# Designing a minibinder against a CBS domain-containing protein

The target is a CBS domain-containing protein from Alphaproteobacteria.

Target sequence: MYRIYSAPAGAEDIPPLERDRLLHKDVADMDEAIGWAAHMSRTGHAVLLIEGDDGTSLGAGEIASALRQRMS

Starting binder: SRREKEELARTLLEMAKGDPEAERLAREIIRGYEEADREGKLEEALLKFARMAAKTDSPKEFFILQAAAVMILRIIKARERAAQ

Predicted complex (target, then binder):
Amino acid sequence: MYRIYSAPAGAEDIPPLERDRLLHKDVADMDEAIGWAAHMSRTGHAVLLIEGDDGTSLGAGEIASALRQRMS
Amino acid sequence: SRREKEELARTLLEMAKGDPEAERLAREIIRGYEEADREGKLEEALLKFARMAAKTDSPKEFFILQAAAVMILRIIKARERAAQ
Repeated sequence: MYRIYSAPAGAEDIPPLERDRLLHKDVADMDEAIGWAAHMSRTGHAVLLIEGDDGTSLGAGEIASALRQRMS
Repeated sequence: SRREKEELARTLLEMAKGDPEAERLAREIIRGYEEADREGKLEEALLKFARMAAKTDSPKEFFILQAAAVMILRIIKARERAAQ
């Protein structure tokens, strides 16, 4: 199980703890998580973090690299 | 207020434009917002829409639901500031 944390454009006035509690997407596996990150990025959302219950943690830079690889 | 509802409705319906299933969802969200506002339960509506967004398999539903949650949160915050 993976959780993707994102922020829509103009969400700067939402405190981070509140944002993370409210603005996330839950998916079954990492490939699905990267696919959703692509949807979010294409729509102009910031993709901030992907966490897994297996201990996985991808930051924004690692996500951007994964999206770049997927497109190639 | 009526302005808050109208702004929320305009935004959600524009996002759903051209997709009948998305338009149906947007109208359900608008109705749920109005009912929740009338009952003083906007935080409950916010959490419901955020949870629906987290679970949906539809990208269009996700973006509509998350936009609704953000707009409702902003309405709640603006009212809290006005009440001080």

Every structure and outcome here comes from computational prediction, not from laboratory measurement.

## Mutant 1

Q: What does Leu47→Glu + Phe62→His do to the starting binder?

A: It is predicted to improve binding and becomes the incumbent, the design to beat. Leu47 only grazed target Arg21 and Leu22, whereas Glu47 forms a salt bridge with Arg21. The smaller, more polar His62 still packs against target Lys25 and Trp36 but loses Met40. Either mutation could be responsible.

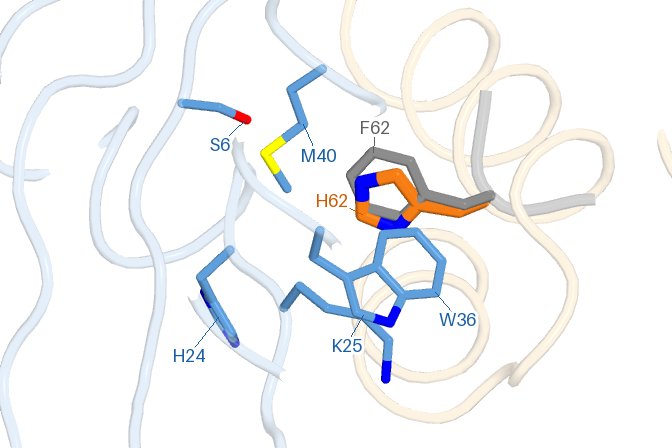
Phe62→His near target Lys25, Trp36 and Met40, with the old side chain gray, the new one orange and target residues blue. Only one of the repeated predictions is pictured each time, with dashes for its possible hydrogen bonds; a bond that most other predictions lack is treated as absent in the text.

## Mutant 2

Q: How does Ala54→Lys + Pro59→Met compare?

A: Predicted affinity falls sharply, and the binder cannot be placed reliably. Pro59 lay against target Trp36 and His39. Ala54 packed on target His24 while its backbone hydrogen-bonded to Lys25 and Asp26, a close approach that may leave no room for lysine.

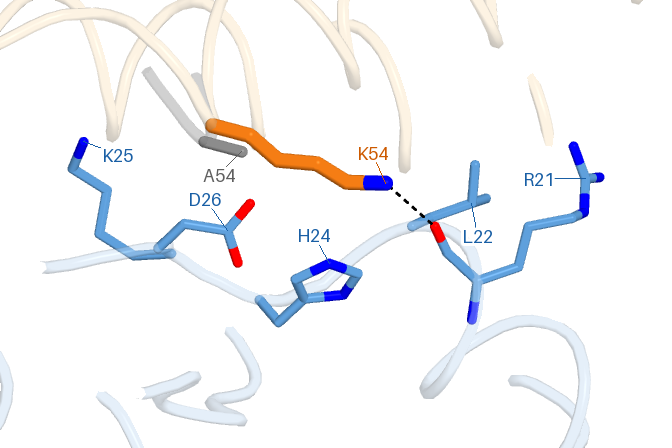
Ala54→Lys beside target His24, Lys25 and Asp26.

## Mutant 3

Q: What about Glu6→Arg + Leu46→Met?

A: This mutant ranks higher and becomes the incumbent. Met46 rests on target Leu22, as leucine did, and position 6 has no persistent target contact before or after. The contacts do not explain the gain.

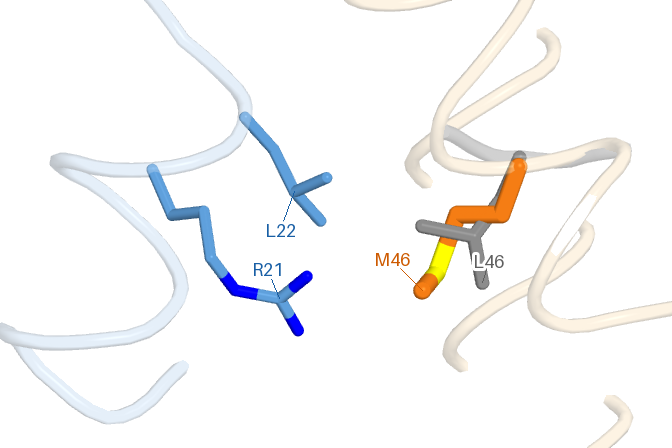
Leu46→Met beside target Arg21 and Leu22.

## Mutant 4

Q: What follows from Ala50→Arg + Ala54→Val + Asp57→Glu + His62→Tyr?

A: The predicted effect is strongly negative, with no dependable binding geometry. Every side chain grows: the alanines against target Leu22 and His24, the aspartate near Glu32, and the histidine against Lys25 and Trp36. Crowding is plausible, though no single culprit can be named.

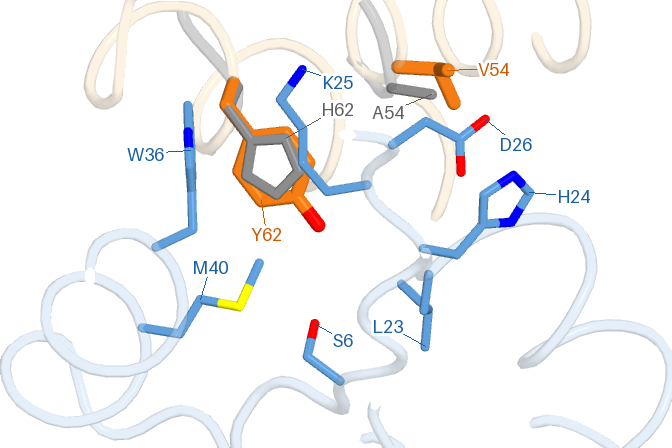
His62→Tyr and Ala54→Val with target His24, Lys25, Asp26 and Trp36.

## Mutant 5

Q: Where does Pro59→Thr + Phe63→Ser land?

A: It ranks lower. Thr59 keeps proline's contacts, but Ser63 gives up the ring's packing against target His39, Met40, Thr43 and His45. That loss probably outweighs a new salt bridge between binder Asp57 and target Lys25.

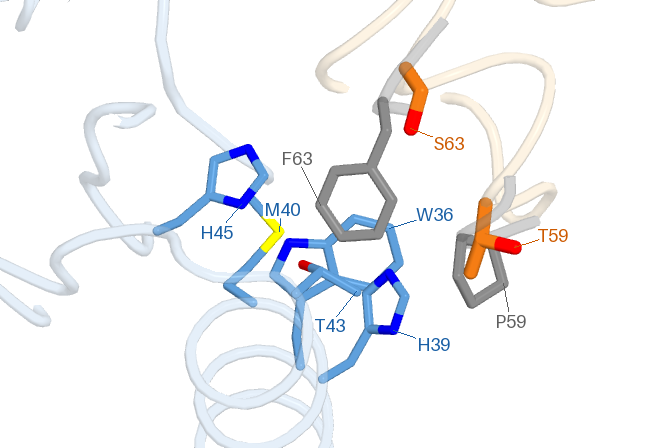
Pro59→Thr and Phe63→Ser facing target Trp36, His39, Met40, Thr43 and His45.

## Mutant 6

Q: What happens with Glu43→Gln + Ala50→Lys?

A: Predicted affinity decreases steeply, and the placement becomes uncertain. Glutamine lacks the charge behind Glu43's salt bridge to target Arg21, while lysine puts a long, charged chain where alanine met hydrophobic Leu22. Both could contribute.

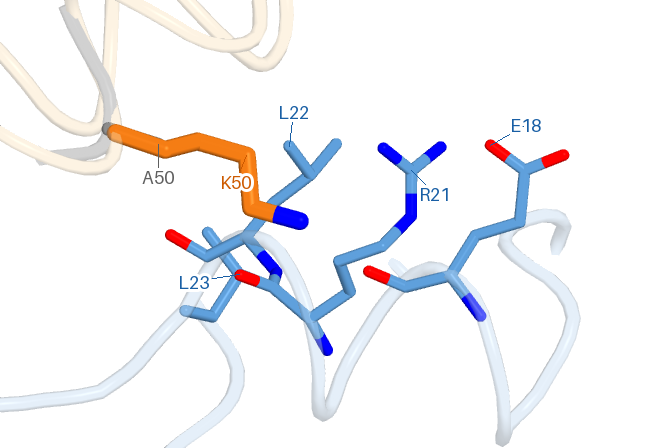
Ala50→Lys, overlaid on the earlier design's pose, near target Arg21 and Leu22.

## Mutant 7

Q: How does Asp57→Met + Val70→Ile fare?

A: It is predicted to impair binding severely. Asp57 sat near the like charge of target Glu32; Met57 removes that repulsion but only brushes Glu32 and Trp36. Ile70 keeps valine's contacts with target Ile14 and Leu23 and adds Pro8. These changes leave the drop unexplained.

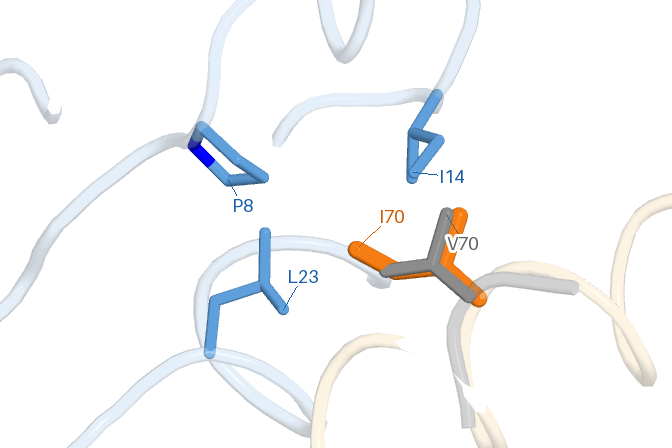
Val70→Ile among target Pro8, Ile14 and Leu23.

## Mutant 8

Q: What comes of Ala54→Tyr + Ser58→Tyr + Gln66→Trp + Val70→Trp?

A: It ranks far lower, without a trustworthy arrangement of the complex. Ser58 only skimmed target Trp36, but Ala54 sat against His24, and Gln66 and Val70 against Leu23. Large rings probably overfill these already occupied spaces.

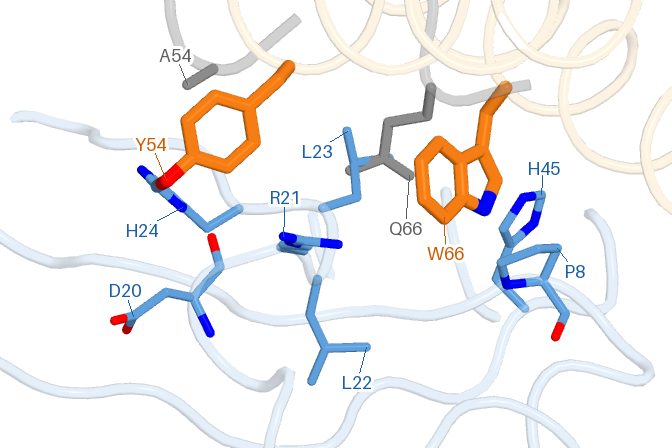
Gln66→Trp and Ala54→Tyr near target Leu23 and His24.

## Mutant 9

Q: What does Glu47→Ala + Leu73→Tyr change?

A: Predicted affinity is about level, so the incumbent stays. Ala47 forfeits the salt bridge to target Arg21, while Tyr73 adds Glu18 to leucine's contacts with target Ile14 and Leu22. The effects may cancel, or both may be small.

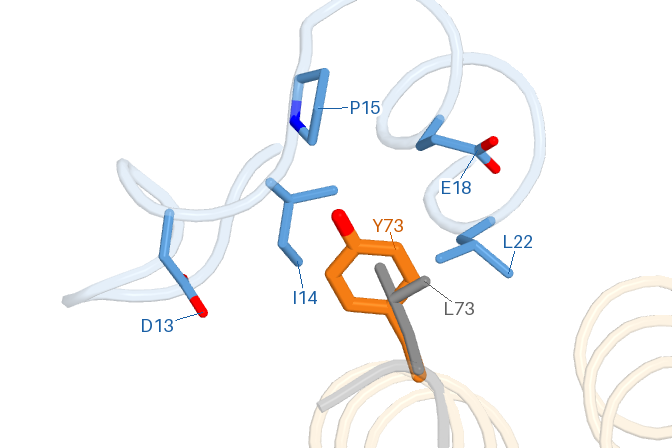
Leu73→Tyr beside target Ile14, Glu18 and Leu22.

## Mutant 10

Q: And His62→Met + Lys77→Ile?

A: The predicted effect is negative. Met62 keeps target Lys25 and Trp36 and also reaches Met40. Ile77, however, trades lysine's salt bridge with target Glu18 for a glancing contact with Pro15, which may be the cost.

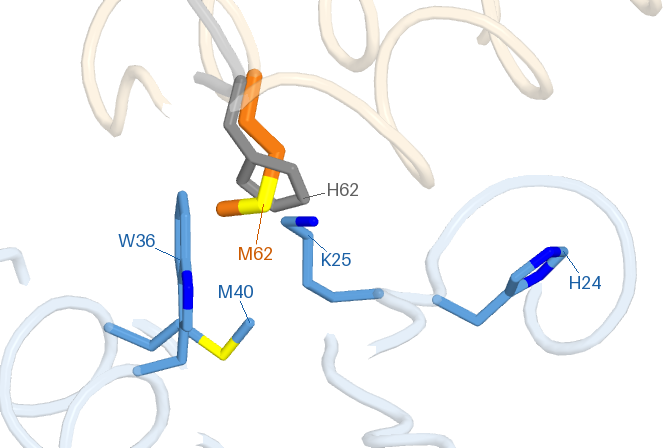
His62→Met beside target Lys25, Trp36 and Met40.

## Mutant 11

Q: How does Thr56→Tyr + Asp57→Trp rank?

A: Far lower. Both rings make only marginal target contact. Binder positions 54 and 56 lose their backbone hydrogen bonds to target Lys25, and binder Lys55 forms one instead, suggesting that the loop shifts against the target strand.

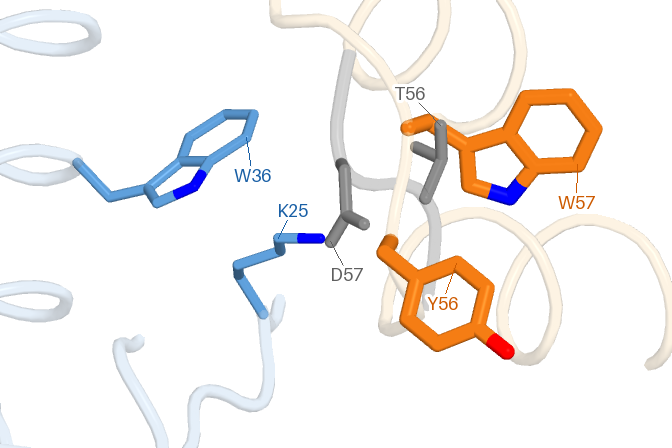
Thr56→Tyr and Asp57→Trp near target Lys25 and Trp36.

## Mutant 12

Q: What results from Asp57→Trp + Phe63→Trp?

A: Predicted affinity falls a long way. Trp57 now packs against target Lys25, Val27, Glu32 and Trp36, while Trp63 keeps Met40, Thr43 and His45 but loses His39. Binder Lys55 again hydrogen-bonds to target Lys25, so the added packing may come with a distorted loop.

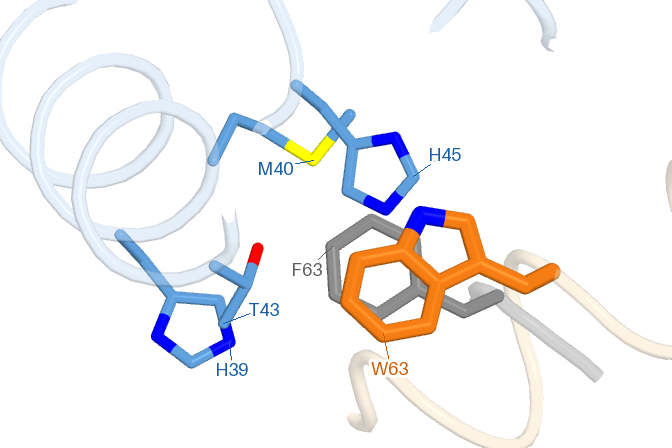
Phe63→Trp among target His39, Met40, Thr43 and His45.

## Mutant 13

Q: What is the effect of Glu47→Leu + Pro59→Ile?

A: The ranking is essentially unchanged, and the incumbent remains. Leu47 packs against target Arg21 in place of the salt bridge, and Ile59 covers target Trp36 and His39 as proline did. As in mutant 9, Glu47 appears replaceable, at least in this pairing.

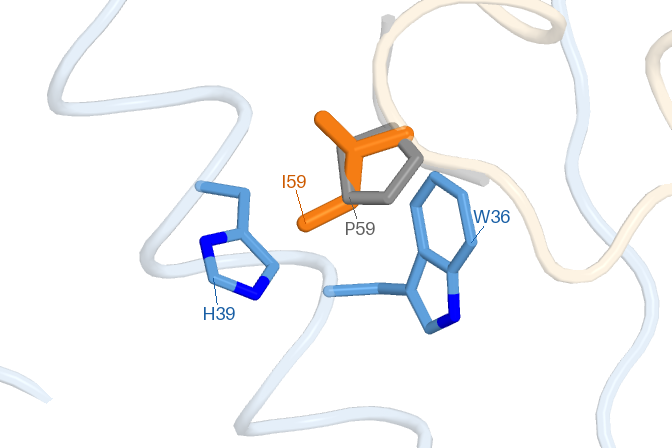
Pro59→Ile against target Trp36 and His39.

## Mutant 14

Q: How does Glu43→Gln + Ala53→Phe + Phe63→Ala + Leu73→Asp do?

A: It is predicted to impair binding greatly, and no convincing complex emerges. Position 43 loses its charge beside target Arg21, 53 gains bulk near His24 and Lys25, 63 loses its ring, and 73 brings charge to hydrophobic Ile14 and Leu22. Any of these could hurt.

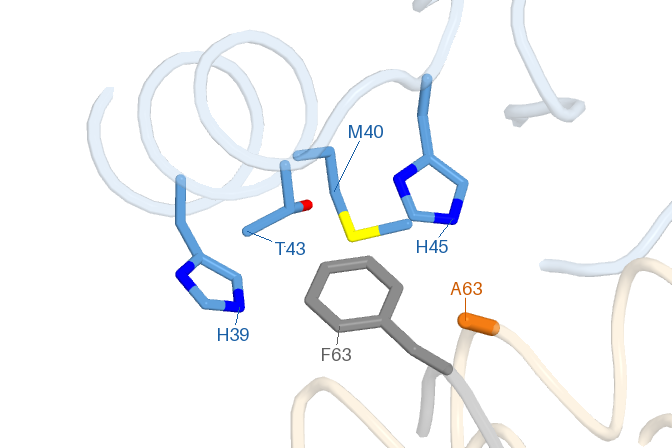
Phe63→Ala facing target His39, Met40, Thr43 and His45.

## Mutant 15

Q: What about Met46→Gln + Glu47→Met + Asp57→Ala + Phe63→Met?

A: Predicted affinity decreases markedly. Gln46 gains a hydrogen bond to target Arg21 as Met47 loses the salt bridge, and Ala57 scarcely reaches target Trp36. Met63 holds no lasting target contact, suggesting that a flexible hydrophobic chain cannot stand in for the ring.

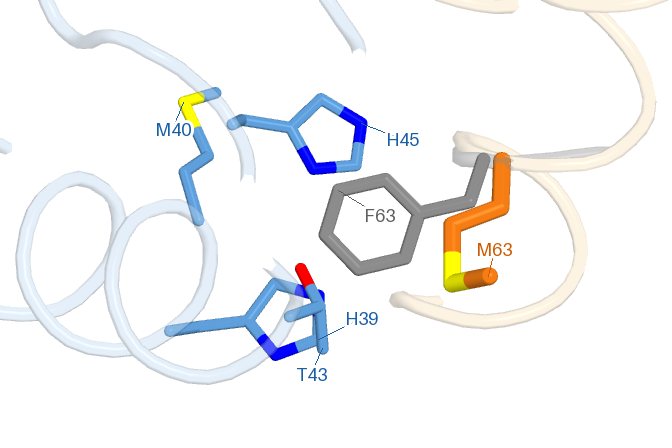
Phe63→Met facing target His39, Met40, Thr43 and His45.

## Mutant 16

Q: Where does Lys17→Arg + Pro59→Ile + Ala69→Val + Leu73→Tyr leave the design?

A: Predicted affinity rises, making this the incumbent. Val69 packs against target Leu22 and Leu23, where alanine had no steady contact. Tyr73 keeps target Ile14 and exchanges Leu22 for Glu18, Ile59 retains proline's contacts, and binder His62 reaches target Met40. Position 17 stays out of contact. Valine's hydrophobic fit is an attractive explanation, but it is never tested alone.

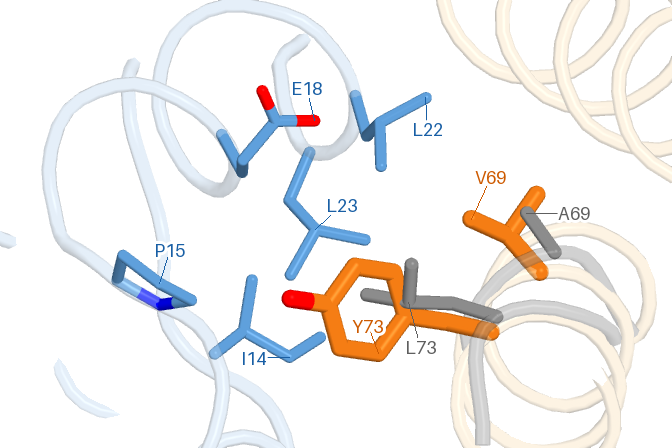
Leu73→Tyr and Ala69→Val with target Ile14, Glu18, Leu22 and Leu23.

## Mutant 17

Q: What does Ala50→Met + Ala54→Ser + Thr56→Tyr + Ile59→Met do?

A: It ranks much lower. Ser54 adds hydrogen bonds to target Asp26 but stops packing on His24, while the other mutated positions keep their partners. Elsewhere, binder Glu43 loses its salt bridge to target Arg21, His62 loses Met40, and Phe63 loses Thr43. The binder may be reseated less favorably, despite new polar contacts with target Lys25.

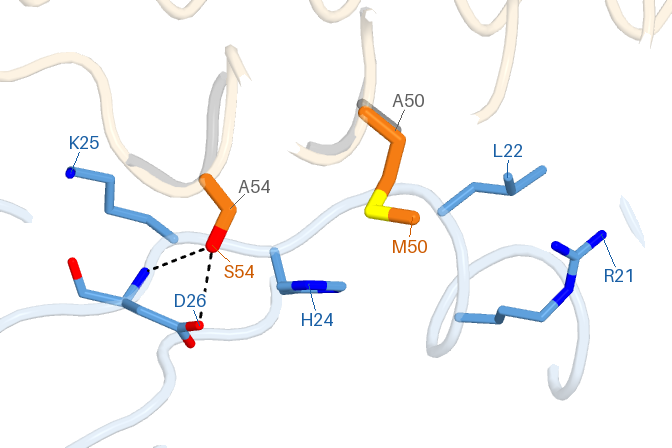
Ala54→Ser and Ala50→Met with target Leu22, His24, Lys25 and Asp26.

## What the target wants

The best design is mutant 16, which combines the mutations of mutants 1, 3 and 16. It ranks far higher than the start and has a confidently predicted interface.

Final binder: SRREKRELARTLLEMARGDPEAERLAREIIRGYEEADREGKLEEAMEKFARMAAKTDSIKEHFILQAAVVMIYRIIKARERAAQ

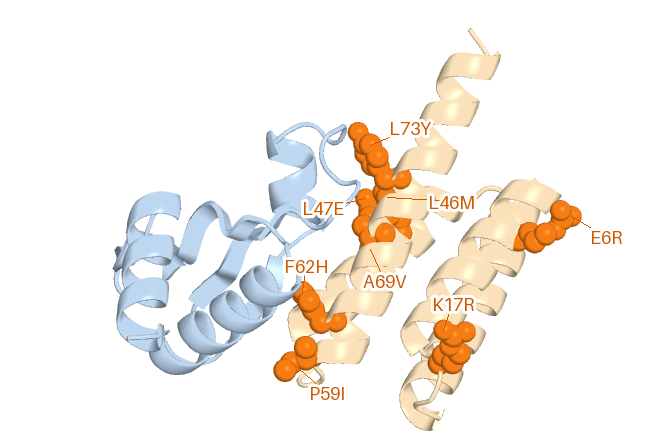
The final complex, with the target pale blue, the binder pale orange and side chains that differ from the start as orange spheres.

Because mutations always came in groups, these preferences are inferences.

The predictions favor hydrophobic packing from binder Met46, Ala50, Val69 and Val70 on target Leu22 and Leu23, with Tyr73 against Ile14. Along the target helix bearing Trp36, His39 and Met40, they favor proline or isoleucine at binder position 59, histidine at 62 and phenylalanine at 63. Every mutant replacing Phe63 ranks lower.

Around this packing, the favored design places acidic Glu43 and the more replaceable Glu47 against target Arg21, and basic Arg74 against target Asp13. The backbone of binder Ala54 and Thr56 hydrogen-bonds to the target strand at Lys25.

The predictions argue against enlarging binder Ala50 or Ala54, putting large rings in the loop at 56 to 58, or neutralizing Glu43. They also favor keeping Asp57: despite its like-charged neighbor, target Glu32, every mutant replacing it ranks far lower.